Antibody Fv mutations against an Actinomycetota transcriptional regulator

Target, a transcriptional regulator from Actinomycetota (possibly one domain of it): MFDTDQYWVQAAPFRALVARFLDLTGLPWPLIARHAGVPPAVVHRLLYGRDGRAPGRIPSDCARRLLAVDETQLVRLARDRYR

Starting Fv, numbered sequentially along each chain: VH: EVQLQESGAELMKPGASVKISCKATGYIFKDDLMEWIKQRPGHSLEWIGEIFINFGIPYYNEKVKGKVTFTADASSNTAYMQLSSLTSEDSAVYYCARDDDDSTYWGQGTTLTVSS VL: DIELTQSPATLSVTPGDSVSLSCRASQSVYGYLHWYQQKSHESPRLLIKYADELDSGIPSRFSGSGSGTDFTLSINSVETEDFGVYFCQQDYSMGITFGGGTKLDIK

This is the structural model for those sequences.
Amino acid sequence: MFDTDQYWVQAAPFRALVARFLDLTGLPWPLIARHAGVPPAVVHRLLYGRDGRAPGRIPSDCARRLLAVDETQLVRLARDRYR
Amino acid sequence: EVQLQESGAELMKPGASVKISCKATGYIFKDDLMEWIKQRPGHSLEWIGEIFINFGIPYYNEKVKGKVTFTADASSNTAYMQLSSLTSEDSAVYYCARDDDDSTYWGQGTTLTVSS
Amino acid sequence: DIELTQSPATLSVTPGDSVSLSCRASQSVYGYLHWYQQKSHESPRLLIKYADELDSGIPSRFSGSGSGTDFTLSINSVETEDFGVYFCQQDYSMGITFGGGTKLDIK
């Protein structure tokens, strides 16, 4: 039996959220993805799509993980790495 | 276009260490993420892990922890993979690969042979 | 890890036949499933990305379908250059995994 909480959600708010993480931290997108526990491929497609066509939806599990990111902790992580 | 050039074939003894290189040239659209893949003869492809070249930050498949170390030289756009404590199970072709918005590009492969 | 099970392991066909290759994931990869071709002594070559998006320069006789856990690569009218091994690959998990491959042989 599969998890009944798995569904698609609108991508645009989460594209904006990831873009905000990038702007705040200067971290490369693969590190943002792995810190959030989100597959790099999902974040890559979210930001860049393919042939300039970004997806309209992302998996609900990934959306929840992106919402759970603590921006203060992420900024601290970026500063510790750049010193 | 994008090209990935790996170092040459290696013949090694059990217990030794080896370092394989992968140099990227050509257009690199927007990321410096390099994947490493292993293929034993007649077998499928096995993902070893990846490295973000500009920061030298690796991520490893749990199955290869302690065996493999990734490093990078951002100024030469070159990634390195070191394998330690070699056994016959490490005999394989090793590929580096990069995902581009247009396609996925693969190195030519480095054949590693481990024998006594 | 998300396991990918490919079937059949080997498929023998005559040029001109149409074939379908199966890839089943142990859990949903949504649409994050890709197909590669590997000929003897060559690096893998991307055929299809995101289940059904044909890569540039790949002949239109190749097509892909599926979502979730069940995926299919189809080749309409196999040509002699199509013989080799076909792998599916997913990148929905935190690590990448590949299927075991389907060998396409001449009958």
């Amino acid at each position: 039996m599969f998890d009944t909480d798995q569904y698609w959600v609108q991508a645009a708010p989460f594209r904006a959220l990831v873009a905000r993480f990038l702007d705040l931290t200067g971290l490369p997108w693969p590190l943002i993805a792995r810190h959030a526990g989100v597959p790099p491929a999902v974040v890559h497609r979210l930001l860049y799509g393919r042939d300039g066509r970004a997806p309209g939806r992302i998996p609900s599990d990934c959306a929840r993980r992106l919402l759970a990111v603590d921006e203060t902790q992420l900024v601290r992580l970026a500063r510790d790495r750049y010193r | 276009e994008v090209q990935l050039q790996e170092s040459g074939a290696e013949l090694m003894k059990p217990g030794a260490s080896v370092k394989i290189s992968c140099k990227a040239t050509g257009y690199i659209f927007k990321d410096d993420l390099m994947e490493w893949i292993k293929q034993r003869p007649g077998h499928s492809l096995e993902w070893i892990g990846e490295i973000f070249i500009n920061f030298g930050i690796p991520y490893y498949n749990e199955k290869v922890k302690g065996k493999v170390t990734f490093t990078a030289d951002a100024s030469s756009n070159t990634a390195y993979m070191q394998l330690s404590s070699l056994t016959s199970e490490d005999s394989a072709v090793y590929y580096c690969a990069r995902d581009d918005d247009d396609s996925t590009y693969w190195g030519q492969g480095t054949t590693l042979t481990v024998s006594s | 890890d998300i396991e990918l099970t490919q079937s059949p392991a080997t498929l023998s066909v005559t040029p001109g036949d149409s074939v379908s290759l199966s890839c089943r994931a142990s859990q949903s990869v949504y649409g994050y499933l890709h197909w590669y071709q590997q000929k003897s002594h060559e690096s893998p070559r991307l055929l299809i990305k995101y289940a059904d998006e044909l890569d540039s320069g790949i002949p239109s006789r190749f097509s892909g379908s599926g979502s979730g856990t069940d995926f299919t690569l189809s080749i309409n009218s196999v040509e002699t250059e199509d013989f080799g091994v076909y792998f599916c690959q997913q990148d929905y998990s935190m690590g990448i995994t590949f299927g075991g491959g389907t060998k396409l042989d001449i009958k």

All structures and binding effects here came from computation, not measurement.

Round 1. Heavy-chain E50W replaced a CDR-H2 glutamate that formed a salt bridge with target Arg34. Built from the starting design, the first template, this variant was predicted to be a far weaker binder. It could not be placed reliably on the target. Losing the countercharge to Arg34, adding a bulky indole, or both could have been responsible.

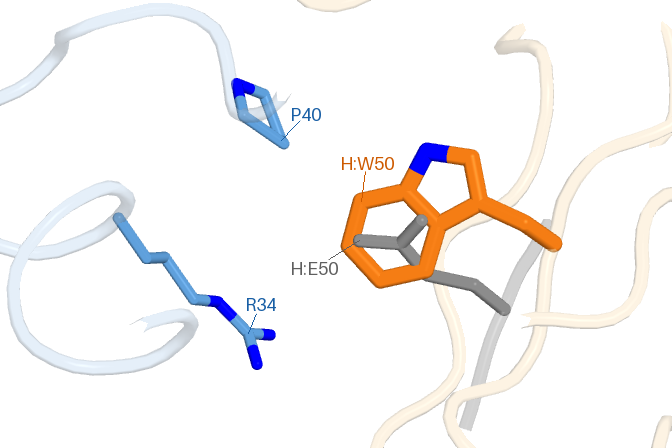
Heavy-chain E50W near target Arg34 and Pro40, with the old side chain in gray, the new one in orange and target residues in blue. Dashes in these pictures mark polar contacts in a single prediction; the description keeps to bonds found in a majority of the models.

Round 2. Light-chain Y92H changed a CDR-L3 tyrosine that lay against target Val42, Pro59 and Cys62. The mutation was expected to weaken the complex. Histidine kept only the Pro59 contact, so its smaller, more polar ring probably covered too little of this nonpolar patch.

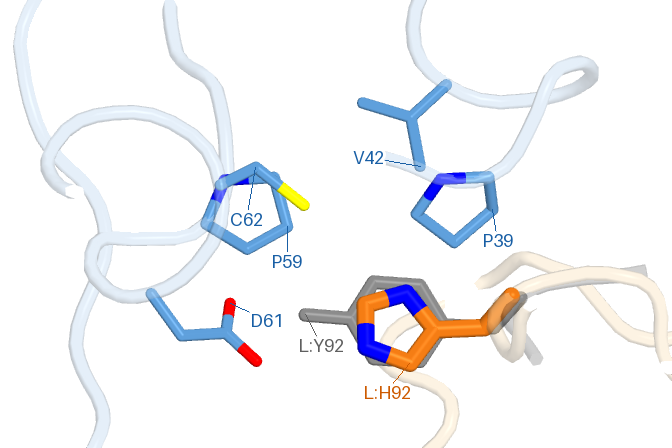
Light-chain Y92H near target Val42, Pro59 and Cys62.

Round 3. Light-chain M94L altered a CDR-L3 methionine that made a backbone hydrogen bond to target Arg34 and rested against Arg34, Gly37, Val38 and Pro39. Predicted affinity decreased as a result. Leucine kept the hydrogen bond but nestled only against Pro39. Though similarly hydrophobic, it is shorter and branched, and apparently could not follow the surface as methionine did.

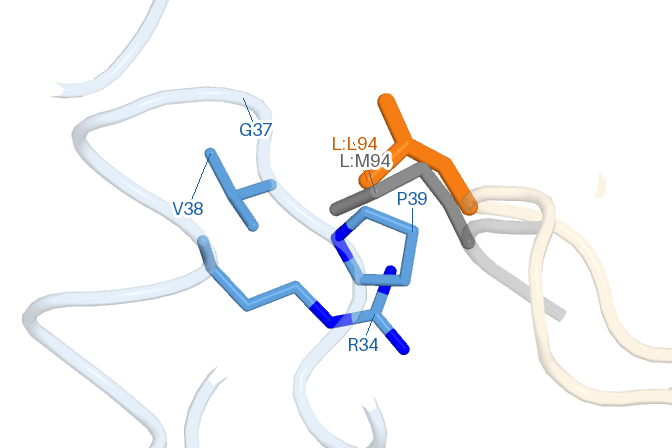
Light-chain M94L beside target Arg34, Gly37, Val38 and Pro39.

Round 4. Light-chain M94N put a polar amide in place of the same methionine, along target Arg34 and Gly37 to Pro39. This variant was modelled as a weaker binder than the template. Asparagine made no lasting contact, and light-chain Tyr32 lost its contact with target Arg45. A short polar group seemed poorly suited to this largely nonpolar stretch.

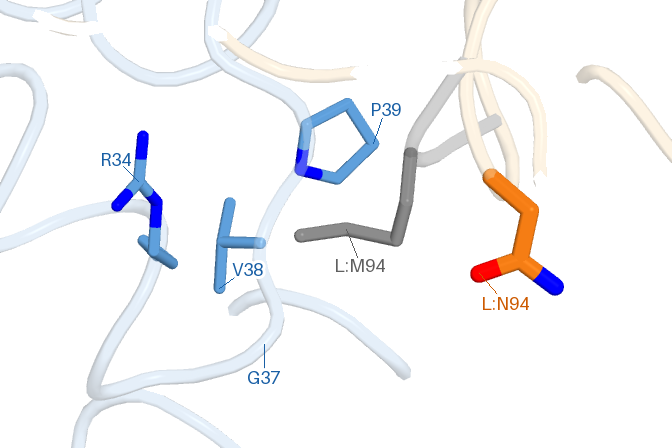
Light-chain M94N beside target Arg34, Gly37, Val38 and Pro39.

Round 5. Light-chain Y30S removed a CDR-L1 ring that sat against target Trp8 and Pro59. The computed effect was a weaker complex. Serine still touched Trp8 but no longer reached Pro59, likely because it offered so little surface.

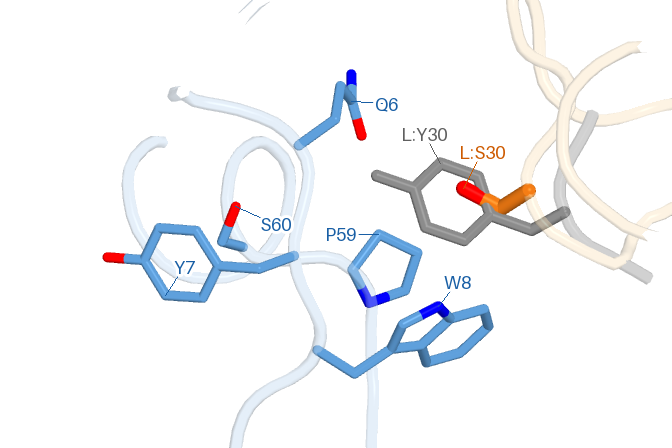
Light-chain Y30S near target Trp8 and Pro59.

Round 6. Heavy-chain I57L moved the branch point of a CDR-H2 side chain that contacted target Leu31 and Arg81. Predicted affinity increased, and this variant became the template. Leucine itself only grazed target Pro28, Leu31 and Arg81. Elsewhere, heavy-chain Tyr59 gained a hydrogen bond to target Arg34, heavy-chain Asp101 formed a backbone-to-backbone hydrogen bond with target Asp51, and light-chain Tyr92 reached target Pro39, although light-chain Met94 no longer leaned on Arg34. The benefit may therefore have come from a small resettling of the whole interface.

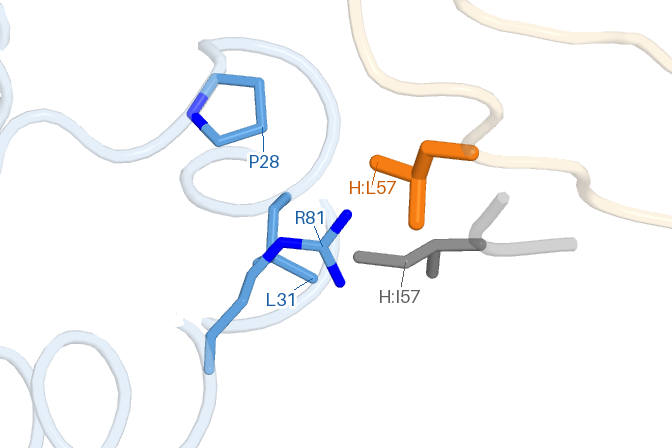
Heavy-chain I57L near target Pro28, Leu31 and Arg81.

Round 7. Light-chain G95S added a side chain to a CDR-L3 glycine that had no persistent target contact. The variant came out as a weaker binder in the prediction. Serine made no steady contact either, while the hydrogen bonds from heavy-chain Tyr59 and the light-chain Met94 backbone to target Arg34 disappeared, as did the contact of light-chain Tyr92 with target Pro39. Glycine allows backbone angles that other residues disfavor, and the loop may have needed them to position its neighbors.

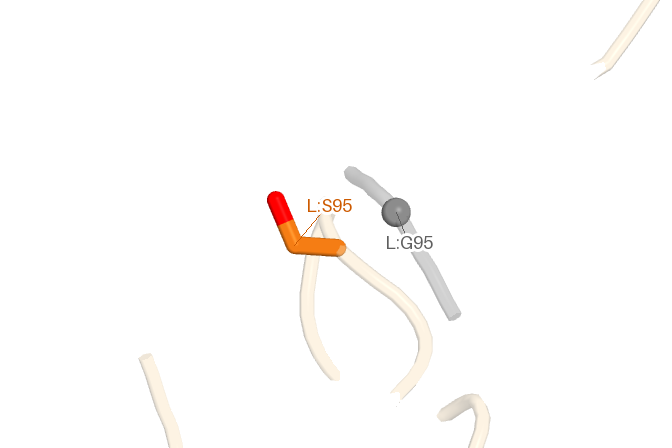
Light-chain G95S, with no target residue close enough to be drawn.

Round 8. Light-chain M94T replaced the methionine that still hydrogen-bonded through its backbone to target Arg34 and lay along Gly37, Val38 and Pro39. It was expected to weaken the complex greatly. No dependable binding arrangement emerged. Threonine is short and branches right beside the backbone, so it may have both lost reach and strained the loop. With the leucine and asparagine results, this suggested a need for a long, flexible, nonpolar side chain.

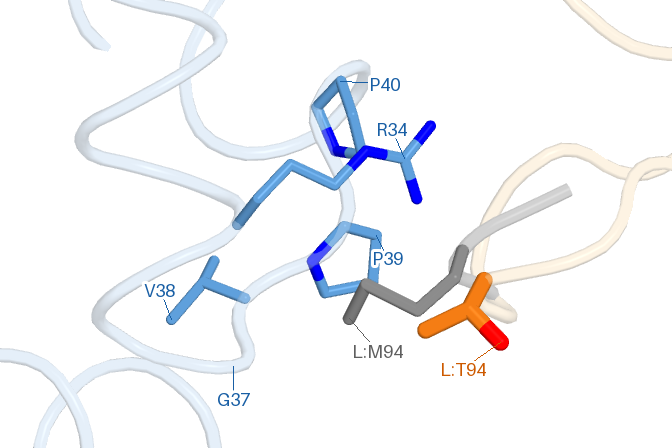
Light-chain M94T near target Arg34 and Gly37 to Pro40.

Round 9. Light-chain Y30L put an aliphatic side chain in place of the tyrosine, which in this template touched target Gln6, Tyr7, Trp8 and Pro59. Modelled affinity fell. Leucine held on to Trp8 and Pro59 but lost Gln6 and Tyr7. Since serine had also fallen short, the breadth of the aromatic ring probably mattered beyond simple hydrophobicity.

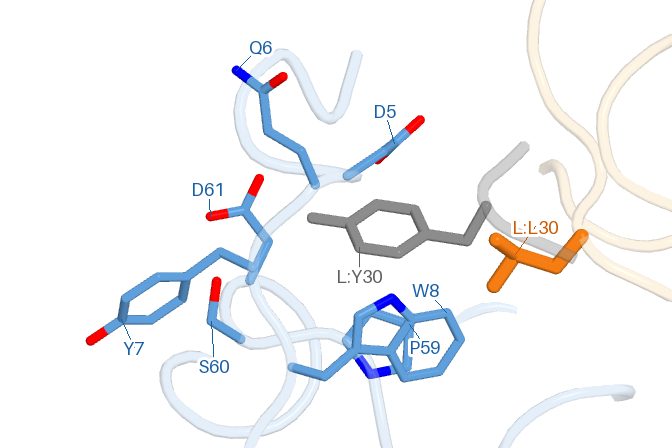
Light-chain Y30L near target Gln6, Tyr7, Trp8 and Pro59.

Round 10. Heavy-chain F52H changed a CDR-H2 phenylalanine lying against target Pro28, Trp29 and Pro30. The variant was predicted to be the stronger binder and took over as the template, with I57L retained. Histidine stayed against both prolines but gave up Trp29. Meanwhile, heavy-chain Asp31 gained a backbone hydrogen bond to target Trp29 and a hydrogen bond to target Tyr48. The smaller ring may have let CDR-H1 settle closer.

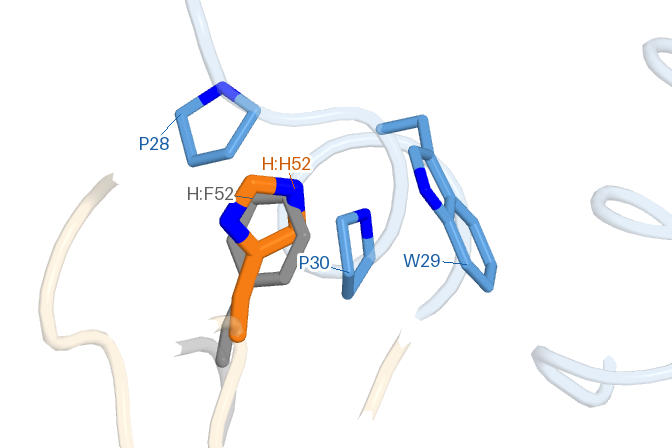
Heavy-chain F52H beside target Pro28, Trp29 and Pro30.

Round 11. Heavy-chain D101G removed the side chain of a CDR-H3 aspartate whose backbone hydrogen-bonded to that of target Asp51. The mutation was expected to strengthen the complex and joined I57L and F52H in the template. Glycine only brushed target His44, Gly49 and Arg50, but neighboring heavy-chain Asp102 gained a backbone hydrogen bond to Arg50 and a hydrogen bond to the Asp51 backbone. Extra flexibility, or less negative charge near Asp51, could have let the loop fit better.

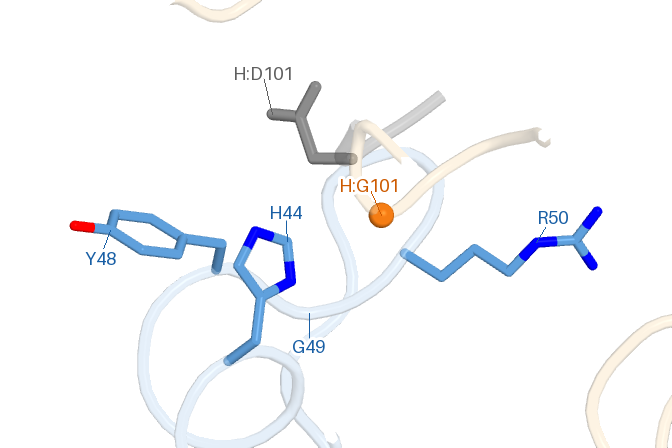
Heavy-chain D101G near target His44, Gly49 and Arg50.

Round 12. Heavy-chain F55Y added a hydroxyl to a CDR-H2 ring resting on target Pro28. Predicted affinity held about level, so the template kept phenylalanine. Tyrosine made the same contact, and its hydroxyl apparently found no useful partner.

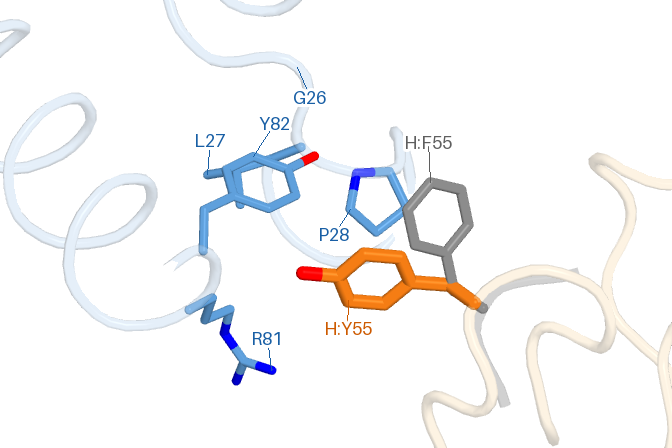
Heavy-chain F55Y near target Pro28, Arg81 and Tyr82.

Round 13. Light-chain L54I swapped a CDR-L2 leucine that had only marginal contact with target Arg50. The variant was modelled as neither clearly stronger nor weaker and was not kept. Isoleucine was just as peripheral, which probably explained the tolerance. A new contact between heavy-chain Asp31 and target Trp29 brought no evident benefit.

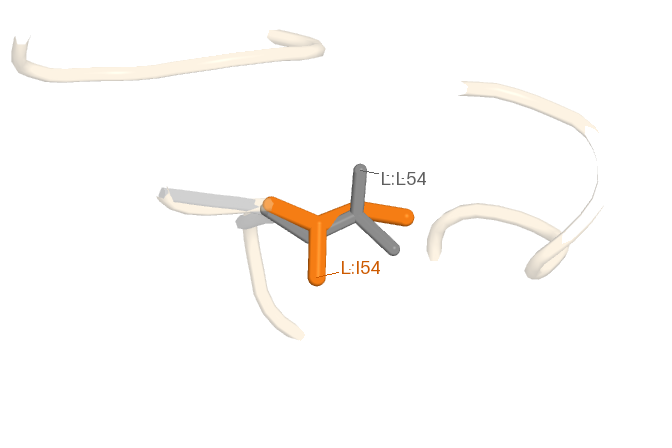
Light-chain L54I, with no target residue near enough to be shown.

Round 14. Light-chain S28T added a methyl group to a CDR-L1 serine that hydrogen-bonded to target Gln6. It was expected to leave the complex essentially unchanged, and serine stayed. Threonine rested against Gln6 without the hydrogen bond, suggesting that either kind of contact served about equally.

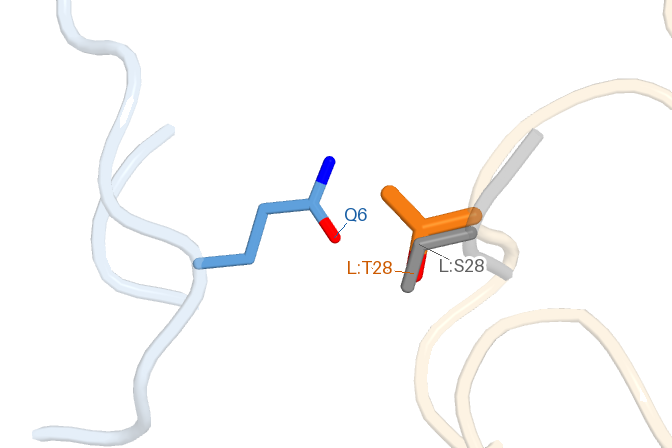
Light-chain S28T beside target Gln6.

Round 15. Heavy-chain F29Y altered a CDR-H1 phenylalanine that touched target Tyr48. Computed affinity stayed about the same, and the mutation was not carried forward. Tyrosine had no stable target contact, while heavy-chain Asp31 came to rest against target Trp29. Either the Tyr48 contact contributed little or the new one offset its loss.

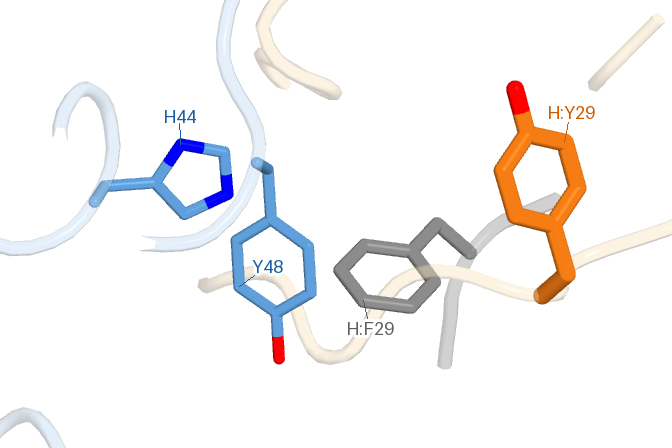
Heavy-chain F29Y near target His44 and Tyr48.

Round 16. Heavy-chain Y59F removed the hydroxyl from a CDR-H2 tyrosine that lay against target Arg34, by then without a hydrogen bond. The variant was predicted to bind about as well as the template, which remained unchanged. Phenylalanine touched target Pro30 and Leu31 as well as Arg34, so the ring seemed sufficient and the hydroxyl dispensable.

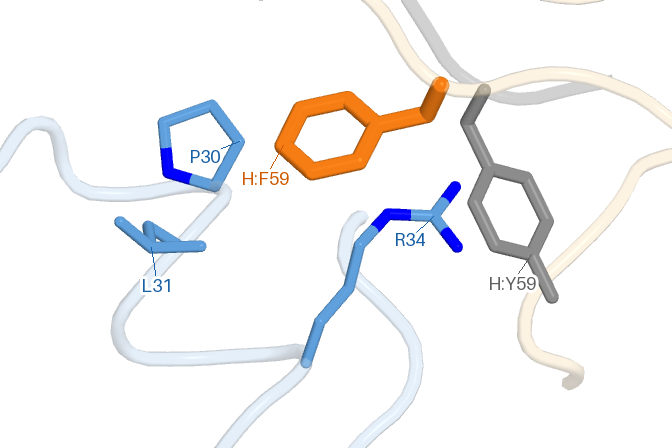
Heavy-chain Y59F near target Pro30, Leu31 and Arg34.

The best design overall carried heavy-chain F52H, I57L and D101G with the original light chain. It had a confidently modelled interface and was predicted to bind far better than the starting Fv.

Final Fv: VH: EVQLQESGAELMKPGASVKISCKATGYIFKDDLMEWIKQRPGHSLEWIGEIHINFGLPYYNEKVKGKVTFTADASSNTAYMQLSSLTSEDSAVYYCARDDGDSTYWGQGTTLTVSS VL: DIELTQSPATLSVTPGDSVSLSCRASQSVYGYLHWYQQKSHESPRLLIKYADELDSGIPSRFSGSGSGTDFTLSINSVETEDFGVYFCQQDYSMGITFGGGTKLDIK

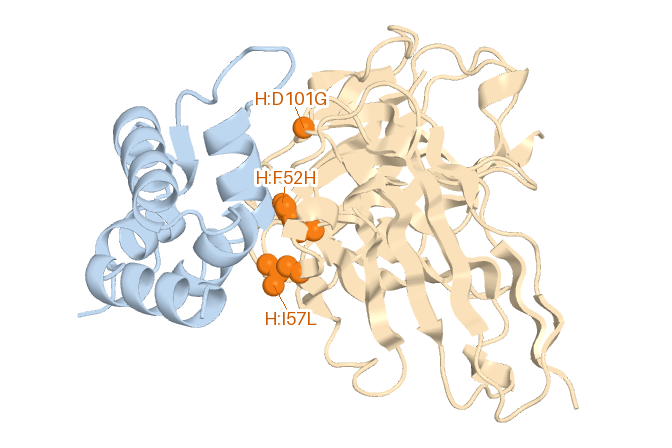
The final complex, with the target in pale blue, the binder in pale orange and the side chains that differ from the start as orange spheres.

For this target, the predictions favored an acidic partner for Arg34 at heavy-chain 50 and broad nonpolar coverage from the light chain. That meant light-chain Tyr30 over target Gln6 to Trp8 and Pro59, light-chain Tyr92 over target Pro39, Val42, Pro59 and Cys62, and light-chain Met94 along target Gly37 to Pro39, with glycine next to it at 95. Light-chain Glu53 formed salt bridges with target Arg45 and Arg50, and light-chain Asp55 with Arg50, though neither was tested by mutation.

In the heavy chain, the predictions favored a compact histidine ring at 52 against the target's Pro28 and Pro30, leucine at 57 near target Leu31, and glycine at 101 by the target loop around Arg50. Each of these mutations came with new hydrogen bonds made by other residues. Conservative swaps at heavy-chain 29, 55 and 59 and light-chain 28 and 54 made little predicted difference. The changes to avoid, by these predictions, were shrinking light-chain Tyr30 or Tyr92, adding a side chain at light-chain 95, shortening or branching light-chain Met94 (above all to threonine), and trading heavy-chain Glu50 for a bulky, uncharged ring.